# Fitting an antibody to ribosomal protein bS6c

The surface covered by this antibody Fv combines a helical face, where nonpolar side chains lie among glutamates, with neighbouring polar loops. It belongs to small ribosomal subunit protein bS6c of Gracilaria tenuistipitata var. liui. All structures and binding outcomes here are computed rather than measured.

Target sequence: MNLNKYETIYILQPNITESENLILINEYKALIKKYGGNNIVVQHKGRRHLNYNIKSYYDGIYVQINYTASSNLVRILEKAMRLSQHVIRYMTIKNCHMNDIKI

Starting design: VH: QVQLVQSGAEVKKPGSSVKVSCKASGYIFDDYTISWVRQAPGQGLEYLGIISPAFGIANYNEKFKGRVTITADKSTSTAYMELSSLRSEDTAVYYCARSIGFIIFSPSGFDVWGQGTMVTVSS VL: DVVMTQSPLSLPVTLGQPASISCRSSQSLLSGNGKTYLYWFQQRPGQSPRRLIYKVSNRDSGVPDRFSGSGSGTDFTLKISRVEAEDVGVYYCMQSLRAPYTFGQGTKLEIK

Numbering is sequential along each chain, not by an antibody scheme. Binder residues are marked heavy-chain or light-chain; all others are the target's.

## The rim of the interface

Round 1. Does affinity rise with histidine in place of heavy-chain Ser106 and methionine in place of light-chain Tyr37?

Prediction: No, it falls sharply. The serine rests against Leu83 and the tyrosine against Gln85. The variant cannot be placed reliably on the target, so its contacts offer no explanation. The starting sequence remains the working design.

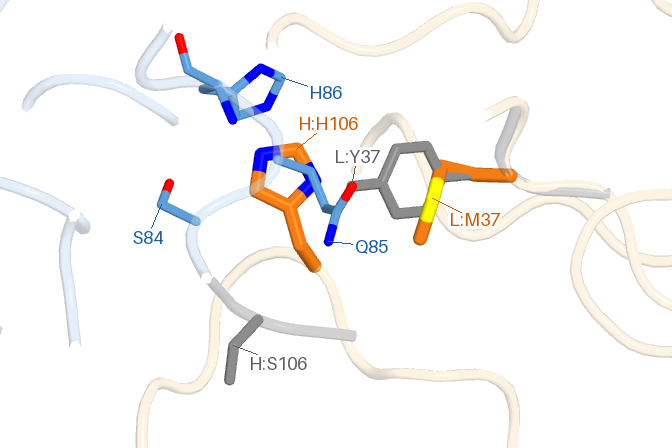
Heavy-chain His106 and light-chain Met37 near Ser84, Gln85 and His86, with the old binder overlaid on the new pose, old side chains gray, new ones orange and target residues blue. These views use one predicted model apiece and draw its polar contacts as dashes; some don't hold up in repeat predictions, and the text doesn't count them.

Round 2. Valine in place of heavy-chain Ile57, methionine in place of light-chain Gly32: good or bad for binding?

Prediction: Bad; binding drops. The shorter valine only grazes Glu27, where isoleucine packs. Methionine lies against Pro14 and Ile88, but glycine's backbone hydrogen bond to Gln13 disappears. Either loss could matter, and neither replacement is kept.

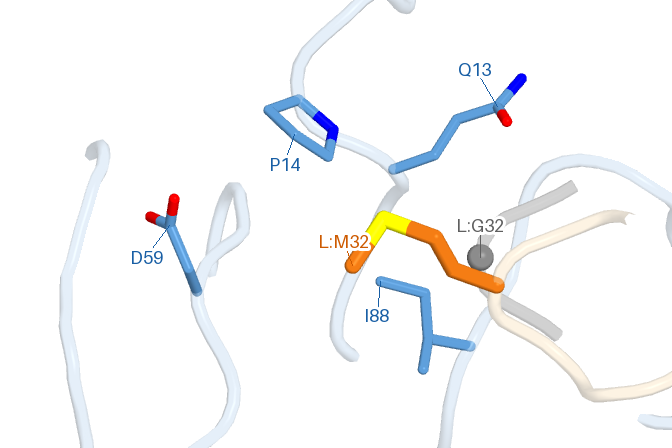
Methionine in place of light-chain Gly32, near Gln13, Pro14 and Ile88.

Round 3. True or false: tyrosine in place of light-chain Arg98 weakens binding.

Prediction: False, it strengthens slightly. Arginine forms a salt bridge with Glu20 and a hydrogen bond to the Asn15 backbone. Tyrosine gives up the bridge but still touches and hydrogen-bonds to Asn15, suggesting that the charge pair is dispensable here. Tyrosine enters the working design.

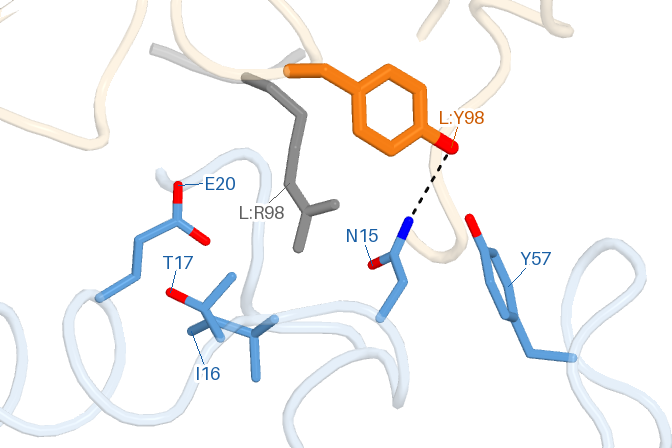
Tyrosine in place of light-chain Arg98, near Asn15 and Glu20.

## CDR-H3 and the helical face

Round 4. Does asparagine in place of heavy-chain Phe102 improve on the working design?

Prediction: No, it is on par. Phenylalanine leans on Leu31, whereas asparagine only brushes Leu31 and Glu27. That nonpolar contact apparently contributes little, though phenylalanine stays.

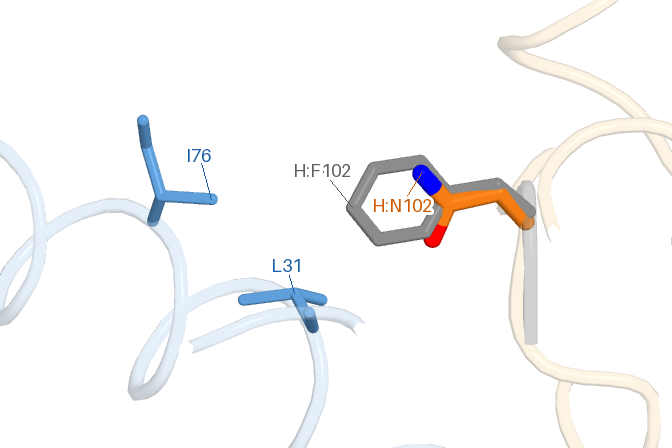
Asparagine in place of heavy-chain Phe102, with Leu31 and Ile76.

Round 5. Would methionine in place of heavy-chain Ile103 and alanine in place of light-chain Ser31 give us a better binder?

Prediction: No, an equivalent one. Flexible methionine keeps isoleucine's contacts with Glu27 and Tyr28 and also reaches Leu31 and Ala80. Alanine, lacking a hydroxyl, loses serine's hydrogen bond to the Gln85 backbone. Gain and loss may cancel; the pair is set aside.

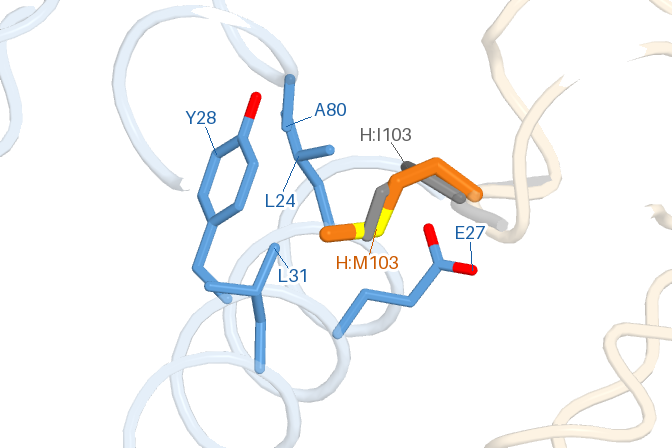
Methionine in place of heavy-chain Ile103, near Glu27, Tyr28, Leu31 and Ala80.

Round 6. Is it worth putting valine in place of heavy-chain Ile103 and serine in place of light-chain Gly32?

Prediction: Probably not; binding is expected to fall steeply. Isoleucine sits against Glu27 and Tyr28, while glycine now just skims Gln13 and Ile88. No dependable arrangement emerges for the variant, leaving the cause open. Both replacements are dropped.

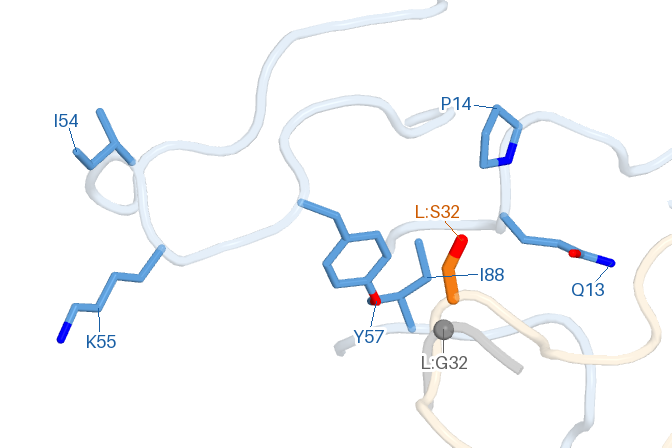
Serine in place of light-chain Gly32, with Gln13, Lys55 and Ile88.

Round 7. Do we gain affinity with methionine in place of heavy-chain Ile103 and threonine in place of heavy-chain Phe105?

Prediction: Yes, slightly. Methionine adds a contact with Ala80. Threonine surrenders phenylalanine's contacts with Glu20, Ser84 and His86, keeps Ile23 and Leu24, and hydrogen-bonds to Glu27 through both backbone and side chain. Its methyl and hydroxyl plausibly suit a carboxylate with nonpolar neighbours. Both replacements go forward, their separate shares unknown.

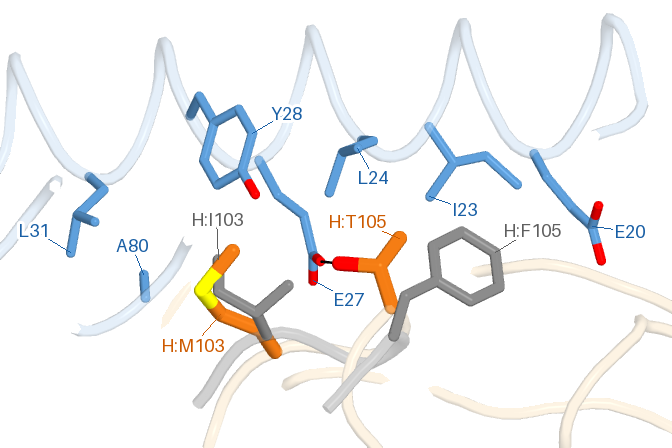
Heavy-chain Thr105 and Met103, near Ile23, Leu24, Glu27 and Tyr28.

Round 8. Tyrosine in place of both heavy-chain Met103 and heavy-chain Thr105, with asparagine in place of light-chain Ala99: good idea or bad?

Prediction: Bad; binding drops greatly. In the working design, methionine meets Glu27, Tyr28 and Ala80, threonine bonds to Glu27, and alanine's backbone bonds to Glu20. Two rings might crowd the helix, but the variant's placement is too uncertain to tell. Nothing is kept.

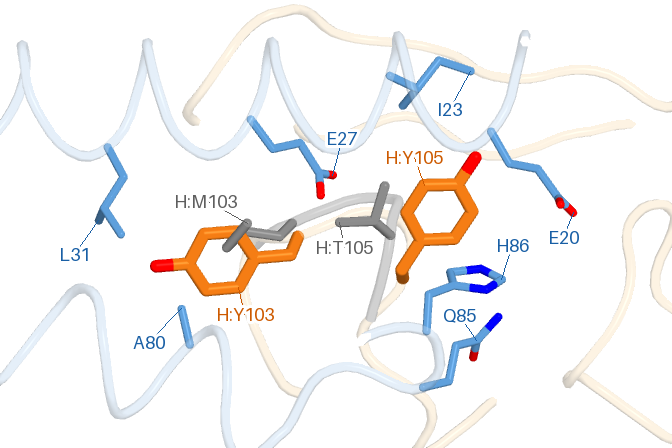
Heavy-chain Tyr103 and Tyr105, with Ile23, Glu27, Leu31 and Ala80.

Round 9. True or false: tyrosine in place of heavy-chain Thr105 and arginine in place of light-chain Tyr98 make a weaker binder.

Prediction: True, it becomes weaker. Arginine regains the Glu20 salt bridge. The new tyrosine spreads across Glu20, Ile23, Leu24, Gln85 and His86 but lacks threonine's hydrogen bonds to Glu27, which may matter more than coverage. The working design stands.

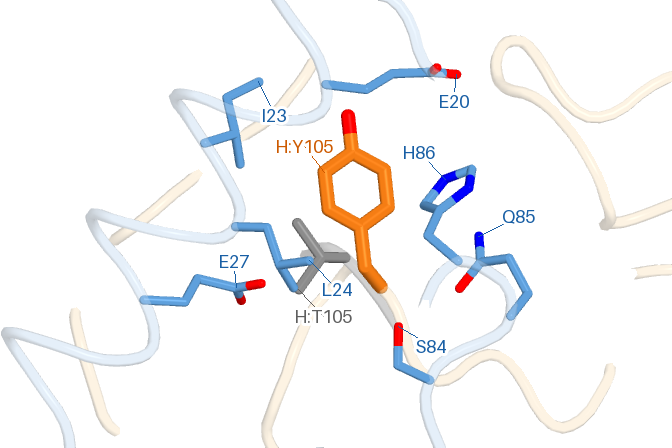
Tyrosine in place of heavy-chain Thr105, near Ile23, Glu27 and His86.

## CDR-L1 and the Gln85 loop

Round 10. Is alanine in place of light-chain Gly32, with arginine in place of light-chain Tyr98, an improvement?

Prediction: Yes, an improvement. Where glycine bonds to Gln13, alanine makes backbone hydrogen bonds with Lys55 and Gln85 and nestles against Ile88. Arginine restores the Glu20 salt bridge. A better-seated loop may contribute, though neither replacement is tested alone here. Both are adopted.

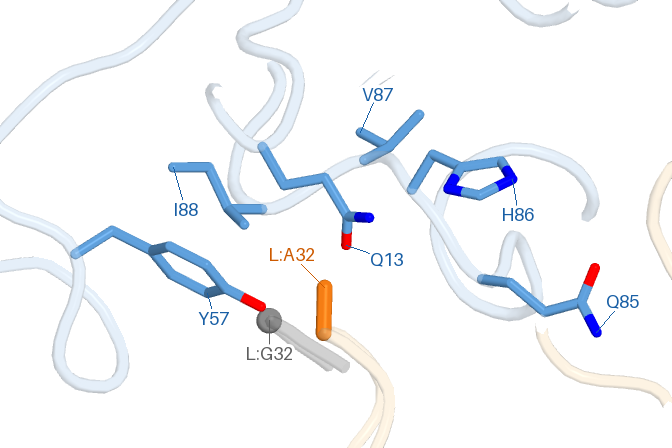
Alanine in place of light-chain Gly32, near Gln13, Gln85 and Ile88.

Round 11. Would glutamate in place of light-chain Tyr37 give us a better binder?

Prediction: Yes, a slightly better one. Tyrosine merely touches Gln85; glutamate also hydrogen-bonds to it, probably because a carboxylate readily accepts a bond from glutamine's amide. Nearby, heavy-chain Ser106 gains a bond to the Gln85 backbone, and the backbone of heavy-chain Thr105 switches from Glu27 to His86. Glutamate is kept.

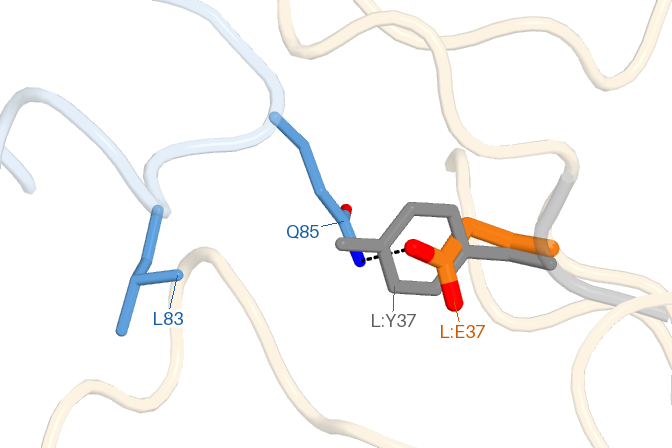
Glutamate in place of light-chain Tyr37, near Leu83 and Gln85.

## The Leu31 patch and the surrounding loops

Round 12. Is valine in place of heavy-chain Met103 worth making?

Prediction: Probably not; binding is expected to fall. Methionine spans Glu27, Tyr28 and Leu31, while valine reaches only Glu27. Both are nonpolar, so reach is the likely difference. Methionine stays.

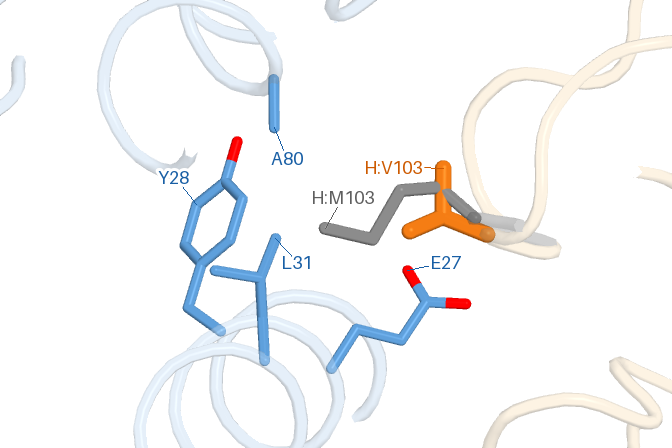
Valine in place of heavy-chain Met103, with Glu27, Tyr28 and Leu31.

Round 13. Does affinity improve with arginine in place of heavy-chain Met103 and asparagine in place of heavy-chain Ile104?

Prediction: No, it is greatly reduced. Methionine covers Tyr28 and Leu31, and isoleucine covers Ile23. Burying charged or polar groups there could be costly, although no trustworthy model of the variant complex confirms this. Both are discarded.

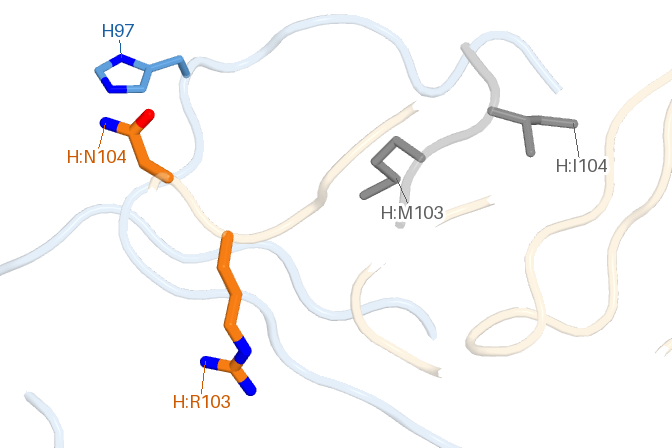
Heavy-chain Arg103 and Asn104 with the target's His97, the old binder overlaid on the new pose.

Round 14. Histidine in place of heavy-chain Phe102, asparagine in place of heavy-chain Ser106: good or bad?

Prediction: Neither, really; binding holds steady. Histidine loosens the contact with Leu31. Asparagine, like serine, hydrogen-bonds to Gln85, and it adds a bond to the Leu83 backbone. Both positions seem to allow some variation, and the working design is unchanged.

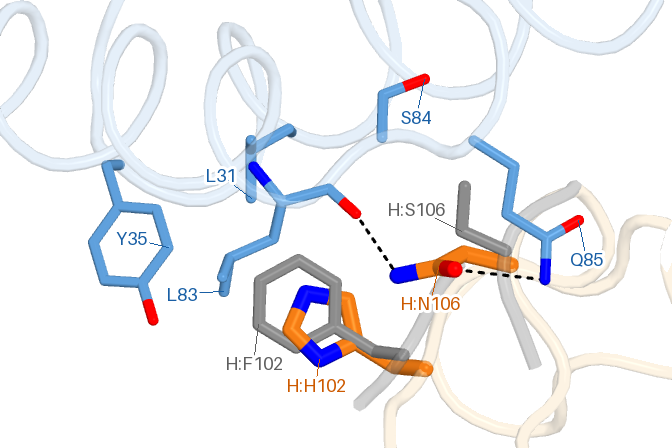
Heavy-chain His102 and Asn106, with Leu31, Leu83 and Gln85.

Round 15. True or false: binding weakens with leucine in place of heavy-chain Ala54, tyrosine in place of heavy-chain Phe102 and leucine in place of light-chain Ala99.

Prediction: False, it strengthens. Heavy-chain Leu54 hardly reaches Lys34, much like alanine, and tyrosine preserves the Leu31 contact. Light-chain Leu99 turns a glancing contact with Glu20 into packing and a backbone hydrogen bond. Heavy-chain Thr105 also recovers its backbone bond to Glu27. The gain belongs to the trio, and all are kept.

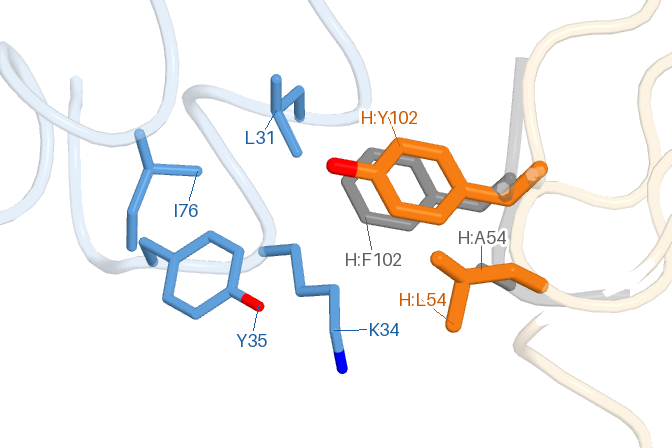
Heavy-chain Tyr102 and Leu54, with Leu31, Lys34 and Tyr35.

Round 16. Does asparagine in place of light-chain Ala32 improve on the working design?

Prediction: No, it is a step backward. Asparagine retains alanine's backbone bonds and adds hydrogen bonds to Gln13, Tyr57, Gln85 and His86. Yet heavy-chain Thr105 loses its backbone bonds to Glu27 and His86, so accommodating the larger side chain may disturb the fit elsewhere. Alanine stays.

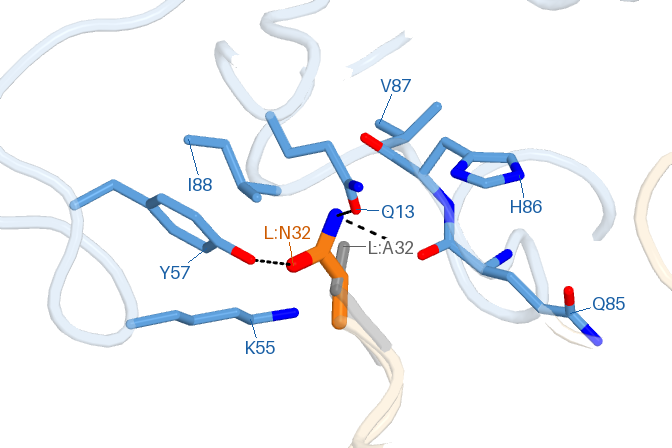
Asparagine in place of light-chain Ala32, near Gln13, Tyr57, Gln85 and His86.

## The whole interface

The best design comes from round 15 and is predicted to bind far better than the start, with a confidently modelled interface. It carries heavy-chain Leu54, Tyr102, Met103 and Thr105, and light-chain Ala32, Glu37 and Leu99.

Final design: VH: QVQLVQSGAEVKKPGSSVKVSCKASGYIFDDYTISWVRQAPGQGLEYLGIISPLFGIANYNEKFKGRVTITADKSTSTAYMELSSLRSEDTAVYYCARSIGYMITSPSGFDVWGQGTMVTVSS VL: DVVMTQSPLSLPVTLGQPASISCRSSQSLLSANGKTELYWFQQRPGQSPRRLIYKVSNRDSGVPDRFSGSGSGTDFTLKISRVEAEDVGVYYCMQSLRLPYTFGQGTKLEIK

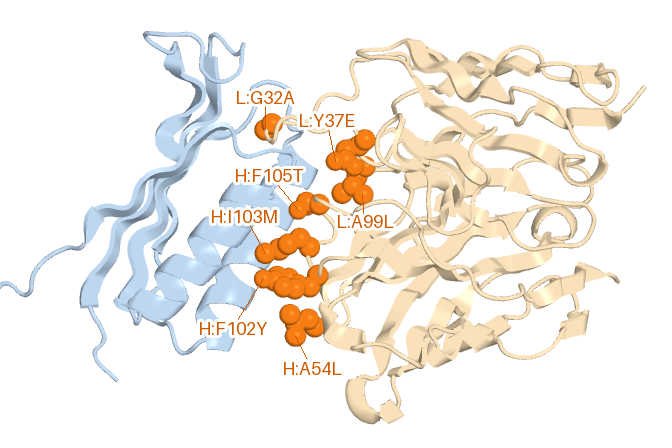
The final complex, with the target pale blue, the binder pale orange and side chains that differ from the start as orange spheres.

What does this target want? On the helix from Ile23 to Leu31, the predictions favor a nonpolar side chain with reach, such as methionine, at heavy-chain 103, together with threonine at heavy-chain 105 to bond with Glu27. Between them, heavy-chain Ile104 covers Ile23. Heavy-chain 102 is more forgiving.

Around Gln85, they favor compact alanine at light-chain 32, a hydrogen-bond acceptor such as glutamate at light-chain 37, and a small polar residue at heavy-chain 106. Beside Asn15 and Glu20, either arginine or tyrosine serves at light-chain 98, and leucine at light-chain 99 is part of a favored combination.

The predictions argue against valine at heavy-chain 103 and asparagine at light-chain 32. Less certainly, because these appear only in combinations, they disfavor arginine or tyrosine at heavy-chain 103, asparagine at heavy-chain 104 and tyrosine at heavy-chain 105. Extra contacts at one position need weighing against those lost across the rest of the interface.